# Mutating a minibinder against a DUF4136 domain-containing protein

The target was a DUF4136 domain-containing protein from an unclassified Microbulbifer.

Target sequence: MGGYIVPGESIDRNLVYMVEKSAIDERGLDEIISRQLKKKGLKVYTESTDTSKDYDVKIVYGGQWQWDVTWYLLNVDIRFYEKESSLLLASAYSQRTSLVRKKPSEIVNEAISALFTLNNKEER

Starting binder sequence: MSVLEFFKEFLEGAVEYPKENDEEKFKKTKESSERFLSAYEKVKNKGEGKEEFIAILEKYKVIFENTDDPQYEKFVEEIEELLKELRN

A model of the two together, with the target as the first chain:
């Protein structure tokens, strides 16, 4: 897993974030990402449920799923863009590194936690 | 629904699956269901293959406990009861 914050930028907890719905996501990864970011203290909406909310930062994501008896998440990538400029602010990713399955929410949390560890250092 | 009923429904194609034809995923579902049910019946009806069935149960315990779905948590509890019985 890993995180990156563009030099001079940060994840500002006072801003409003919108998770863009991926057209190919059939498994609610946007809602999982939203829930994990809310746990970090962000104001987060999703396009799926909050279509008319104003926001400052757009979140674009991807992920690969595989099926074997249940669906499980292989990897996730998350990118933060300033709405008005489309400038990249930050990114995070995680991927499964073993045959042991993890909950989709755990994989997402690995990415988000890695990013927020960097962000907390920038705020100090 | 029990874990046995879950695998039976997979075998019969009753579990909700992508509407598009995905023969590879359906084949995997069928193979998984057949393997589980066959191992269960071998132990239950012949008293054989206990170690193989334990290995299968451990595999699916991990699979079901690593979802974000409380329905599968119930299957984990059923598997834990089976493992306890088979190991004693």
């Amino acid at each position: 897993m890993g995180g990156y914050i563009v030099p001079g930028e940060s994840i500002d907890r006072n801003l409003v974030y919108m998770v863009e719905k991926s057209a190919i996501d059939e498994r609610g990864l946007d809602e999982i990402i939203s829930r994990q970011l809310k746990k970090k203290g962000l104001k987060v909406y999703t396009e799926s449920t909050d279509t008319s909310k104003d926001y400052d930062v757009k979140i674009v994501y991807g992920g690969q799923w595989q099926w074997d008896v249940t669906w499980y998440l292989l990897n996730v990538d998350i990118r933060f863009y300033e709405k008005e400029s489309s400038l990249l602010l930050a990114s995070a990713y995680s991927q499964r590194t073993s045959l042991v399955r993890k909950k989709p929410s755990e994989i997402v949390n690995e990415a988000i936690s890695a990013l927020f560890t960097l962000n907390n250092k920038e705020e100090r | 629904m029990s874990v046995l009923e879950f695998f039976k429904e997979f075998l019969e194609g009753a579990v909700e699956y992508p509407k598009e034809n995905d023969e590879e995923k359906f084949k995997k579902t069928k193979e998984s269901s057949e393997r589980f049910l066959s191992a269960y019946e071998k132990v239950k009806n012949k008293g054989e293959g206990k170690e193989e069935f334990i290995a299968i149960l451990e595999k699916y315990k991990v699979i079901f406990e690593n979802t974000d779905d409380p329905q599968y948590e119930k299957f984990v509890e059923e598997i834990e009861e089976l493992l306890k019985e088979l190991r004693n």

None of these binders was made or assayed, so every structure and every effect on binding is a prediction.

## 1. N66D

The first mutant swapped amide for acid at N66, in a binder loop. The starting design had no reliable placement on the target, so N66 had no assignable partners. The mutation was predicted to impair binding. The mutant could not be placed reliably either, leaving no structural explanation.

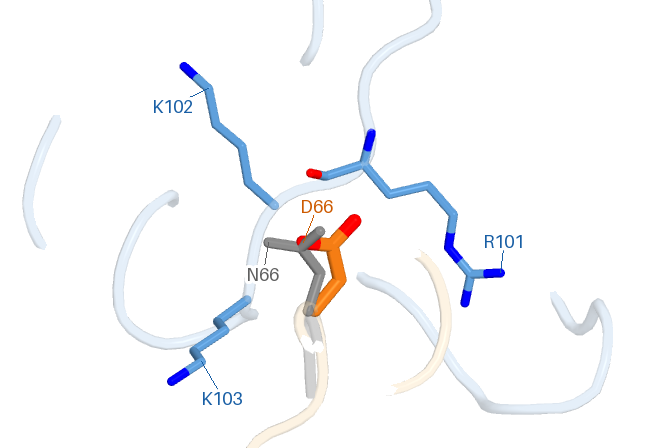
Binder mutation N66D, with the old side chain in gray, the new one in orange, and target R101, K102 and K103 in blue. In every panel, a dashed line is a polar contact in that particular model; only those that persist from model to model count as bonds in the text.

## 2. F10A+D68N

This mutant removed an aromatic ring from the binder's helix 1 and a negative charge from its loop, neither with known contacts. Predicted affinity decreased. The binding mode remained uncertain, and the two effects could not be separated.

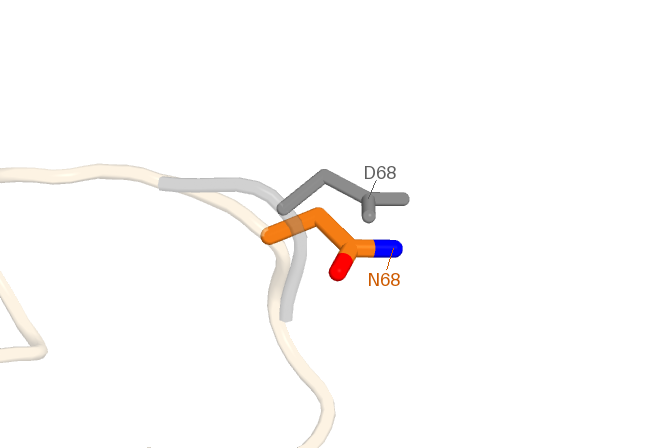
D68N in the double mutant, with the old binder superposed on the new pose and no target residue near enough to draw.

## 3. D68N

Binder D68, still without a defined partner, was next neutralized alone. This mutant was also predicted to bind more weakly than the start, which remained the working design. D68N was therefore unfavorable even without F10A, though no trustworthy complex emerged to show why.

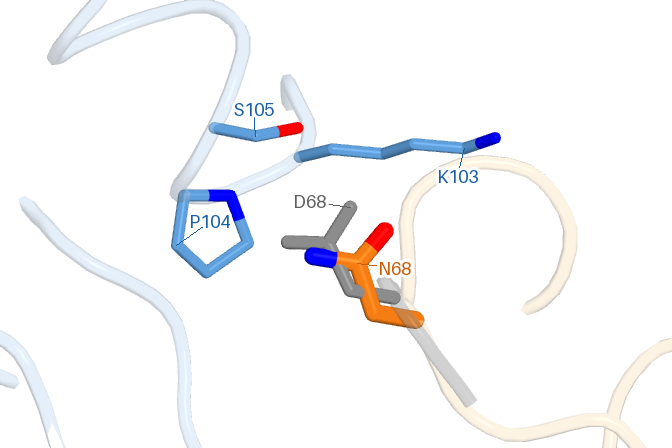
Binder mutation D68N beside target K103, P104 and S105.

## 4. V62H

Histidine replaced V62 in the binder's helix 3, another residue with no assignable contacts. Predicted affinity increased sharply, and V62H entered the working design.

The binder now took up a well-defined position, with H62 lying against target R101 and hydrogen bonding to its backbone. Valine's side chain cannot make such a bond, so the imidazole probably supplied a directional anchor.

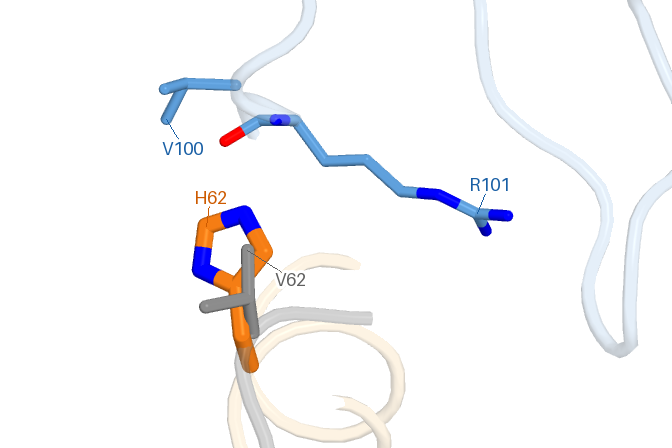
Binder mutation V62H with target V100 and R101.

## 5. T67N

Binder loop residue T67, which rested against target T70, became asparagine. The change was predicted to impair binding and was dropped.

N67 hydrogen bonded to T70, and binder K25 and T29 gained contacts with target Q66 and V69, respectively. However, binder I63 lost touch with T70. The packing around T70 may have been worth more than a new hydrogen bond, which has to compete with water.

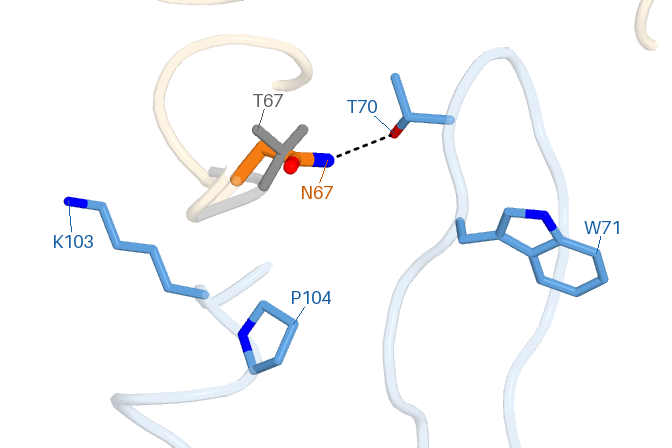
Binder mutation T67N among target T70, W71, K103 and P104.

## 6. H62F

Phenylalanine replaced binder H62, which touched target R101 and bonded to its backbone. The mutant was predicted to bind more weakly, so histidine stayed.

F62 leaned on target V100 instead, while binder K25, I63 and N66 lost their respective contacts with target W67, T70 and K102. With both valine and phenylalanine faring worse, histidine's advantage seemed to lie in hydrogen bonding more than bulk.

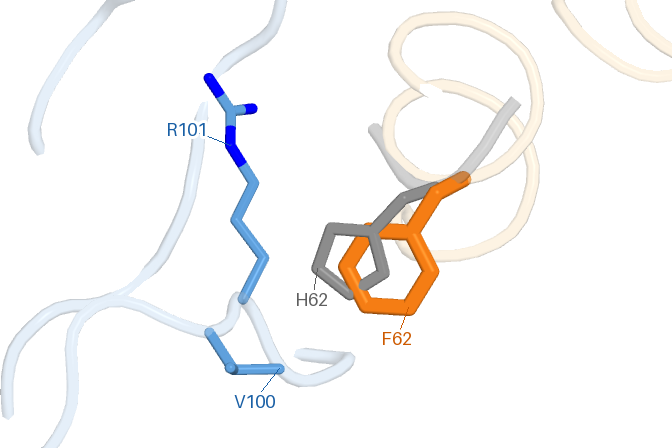
Binder mutation H62F with target V100 and R101.

## 7. E73Q

E73, in the binder's helix 4, had no persistent contact with the target and was changed to its neutral amide. Predicted affinity fell, and glutamate was retained. Q73 found no partner either, and binder I63 came away from target T70. The effect was presumably indirect, since local contacts did not explain it.

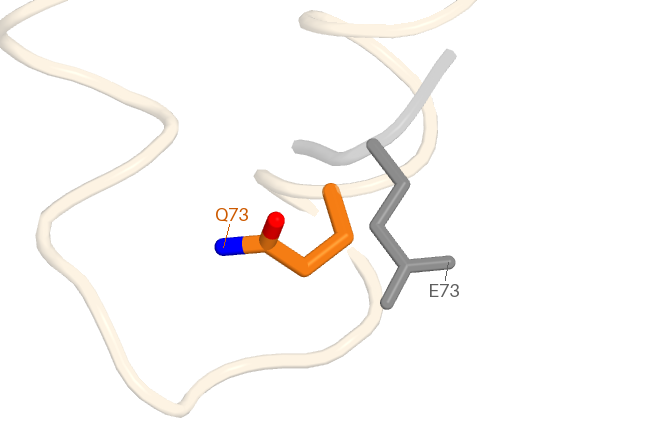
Binder mutation E73Q, with no target residue close enough to show.

## 8. S33A

This mutation removed the hydroxyl of binder S33, a helix 2 residue with no regular target partner. Predicted affinity was essentially unchanged, and the working design kept serine.

A33 likewise stayed unengaged. At target W67, binder T29 traded a hydrogen bond for packing and binder K25 lost contact, apparently at little net cost.

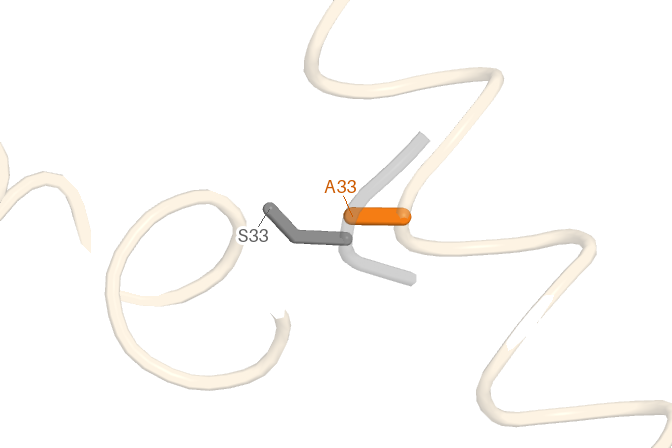
Binder mutation S33A, with no target residue within drawing range.

## 9. L11E+I63Y

Two binder residues changed together: L11 in helix 1, which had no lasting target contact, and I63 in helix 3, which sat against target T70 and R101. The pair was predicted to improve binding, and both mutations were carried forward.

Y63 kept the R101 contact and hydrogen bonded to target D68, while the binder's own D68 gained packing against target S105. E11 did not engage the target. Tyrosine, offering a ring to the arginine and a hydroxyl to the acid, was the likelier contributor, but neither mutation was tried alone.

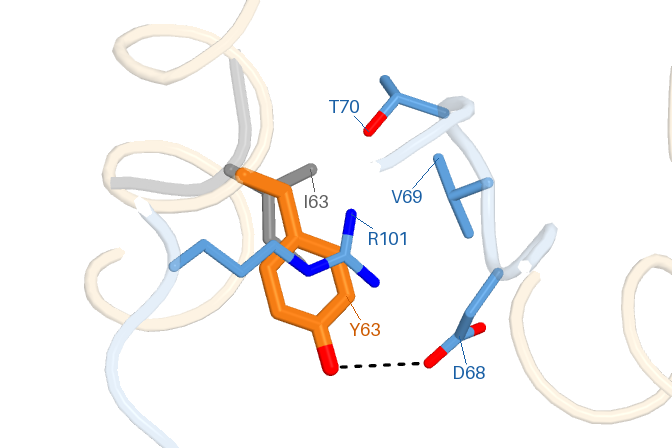
Binder mutation I63Y with target D68, V69, T70 and R101.

## 10. F10V+D68T

This mutant put β-branched residues at two binder positions. F10 had no consistent target contact at this stage, whereas D68 nestled against target S105 and hydrogen bonded to both its backbone and side chain. Predicted affinity decreased steeply, and the pair was discarded.

The binder no longer docked convincingly. Threonine probably could not reproduce the carboxylate's hold on S105, although shrinking F10 may also have disturbed the binder's own packing.

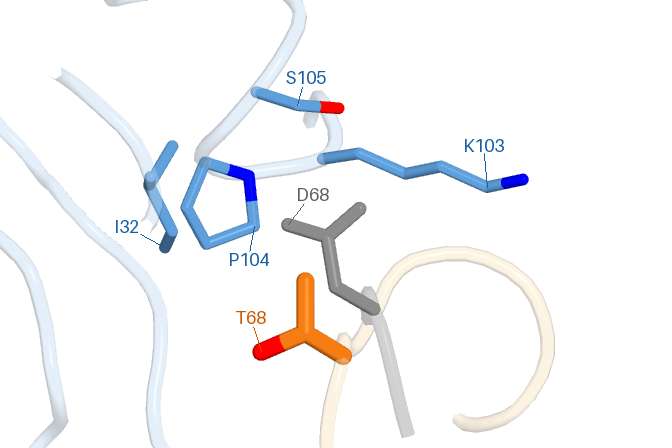
Binder mutation D68T with target I32, K103, P104 and S105.

## 11. F6V

Binder F6, which reached from helix 1 to target V69, was shortened to valine. The mutant was predicted to bind far more weakly, and F6 stayed. Once again there was no dependable binding mode. Valine is hydrophobic too, so the ring's size and reach were probably needed, either to cover V69 or to support the binder's fold.

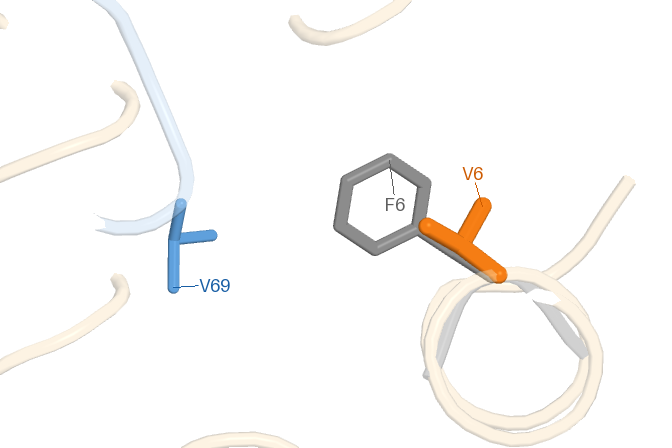
Binder mutation F6V near target V69, with the mutant superposed on the earlier design's pose.

## 12. E16K

The charge was reversed at binder E16, a helix 1 position with no sustained target contact. Predicted affinity increased, and E16K joined the working design.

K16 had no steady partner either, but in the binder's loop N66 gained contact with target K103, and D68 with target P104. Altered electrostatics or a small shift within the binder might have seated the loop better, though the contacts did not establish a mechanism.

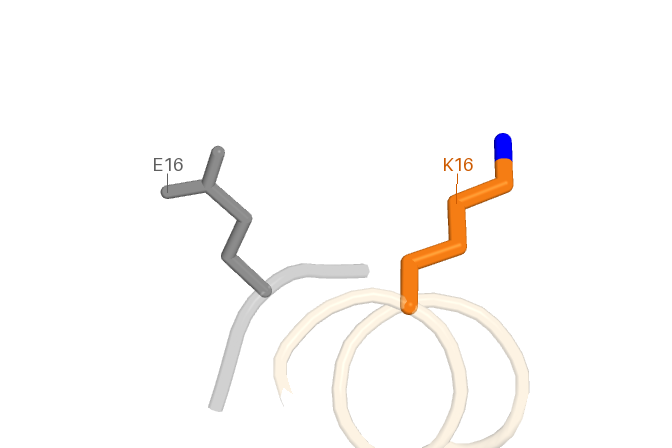
E16K, with the old binder overlaid on the new pose and no target residue near enough to draw.

## 13. D68E

Binder D68, which lay along target K103, P104 and S105 and hydrogen bonded to the serine, was lengthened by a methylene. The mutant was predicted to bind about as tightly as before, so aspartate remained.

E68 preserved all those interactions. Elsewhere, binder E20 met target W71 and binder K25 left target W67. Together with the earlier mutants at this position, this suggested that the carboxylate mattered more than its exact reach.

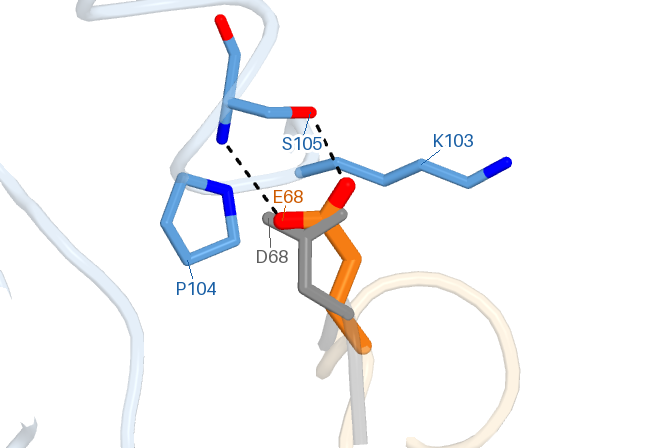
Binder mutation D68E alongside target K103, P104 and S105.

## 14. N66D

N66D was tried again, now with binder N66 tucked against target R101, K102 and K103. It was predicted to impair binding severely and was not kept.

D66 retained only K103, and binder H62 lost its contacts with target V100 and R101, including the backbone hydrogen bond. An acid might seem a natural partner for this basic stretch, yet it was unfavorable in both backgrounds. Losing the amide's hydrogen-bond donor, or having to desolvate a charge, may have displaced the loop and the nearby histidine.

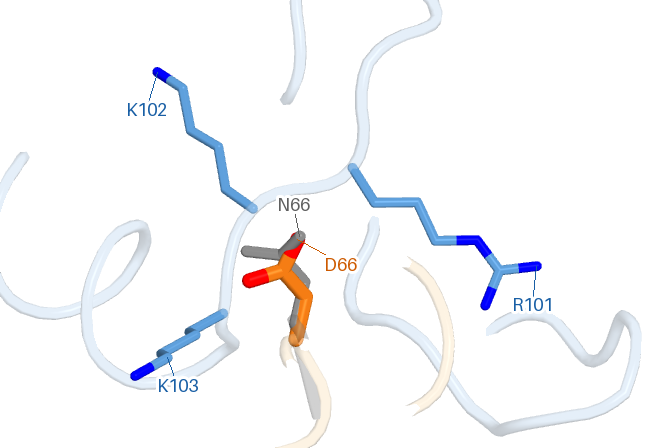
Binder mutation N66D beside target R101, K102 and K103.

## 15. F64G

Glycine replaced binder F64, whose ring covered target V69 and T70 from helix 3. A large decrease in predicted affinity followed, and phenylalanine was retained.

G64 only grazed T70. Binder Y72 gained a hydrogen bond to the V69 backbone, but target D68 lost its salt bridge to binder K28 and its hydrogen bond to binder Y63. Binder N66 also parted from target K103. Removing the ring probably left a cavity, and glycine may have loosened the helix as well.

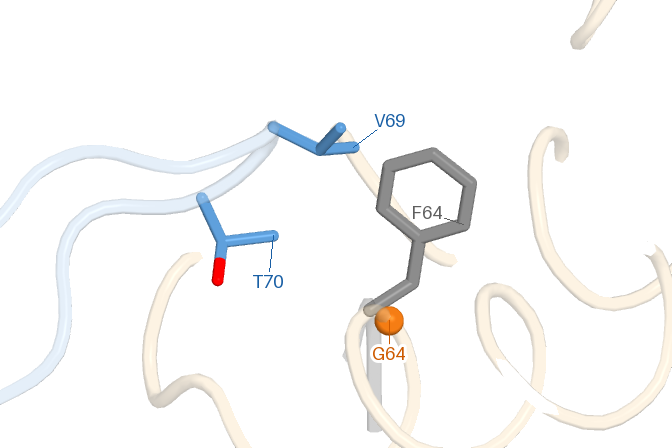
Binder mutation F64G with target V69 and T70.

## 16. E65Y

Binder E65, in helix 3, only brushed target K103 and was replaced by tyrosine. Predicted affinity hardly moved, leaving the working design unchanged.

Y65 made fuller contact with K103, but binder K28 lost its salt bridge to target D68, and binder H62 drew away from target V100. The gain and losses plausibly cancelled.

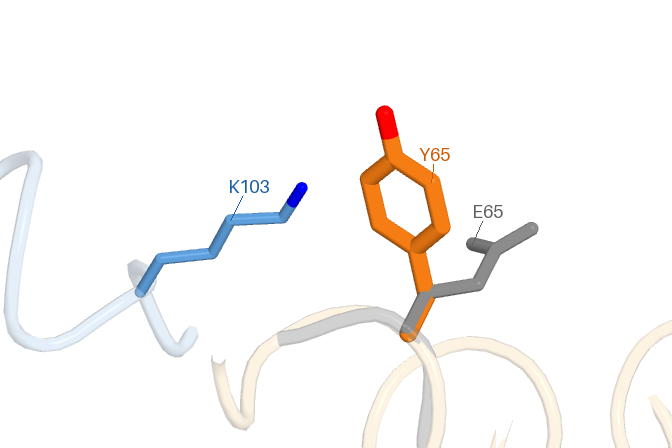
Binder mutation E65Y next to target K103.

## What the target wants from a binder

The best design carried L11E+E16K+V62H+I63Y. It had a confidently modelled interface and was predicted to bind far more tightly than the start.

Final binder sequence: MSVLEFFKEFEEGAVKYPKENDEEKFKKTKESSERFLSAYEKVKNKGEGKEEFIAILEKYKHYFENTDDPQYEKFVEEIEELLKELRN

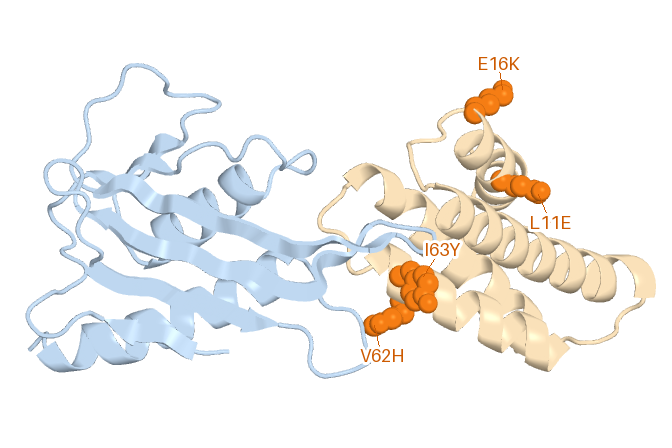
The final complex, with the target in pale blue, the binder in pale orange and the side chains that differ from the start as orange spheres.

Along the target's V100 to S105 stretch, the predictions favored specific polar groups on the binder: histidine at 62 for the R101 backbone, a neutral amide at 66 against the basic residues, and a carboxylate of either length at 68 for S105.

Around the target's W67 to T70 segment, they favored large aromatic side chains. In the final model, binder F6, F7, F10, Y60 and F64 surrounded V69, while F64, T67 and Y72 met T70. Binder F10, K25 and T29 contacted W67, and binder K28 and Y63 offered a positive charge and a hydroxyl to target D68. Several of these positions were never varied, so their preferences remained untested. Away from direct contact, lysine was favored over glutamate at binder position 16, and glutamate over glutamine at 73.

The predictions argued against shrinking binder F6 or F64, making 62 nonpolar, putting asparagine at 67 or 68, or placing aspartate at 66 merely because the facing target residues are basic.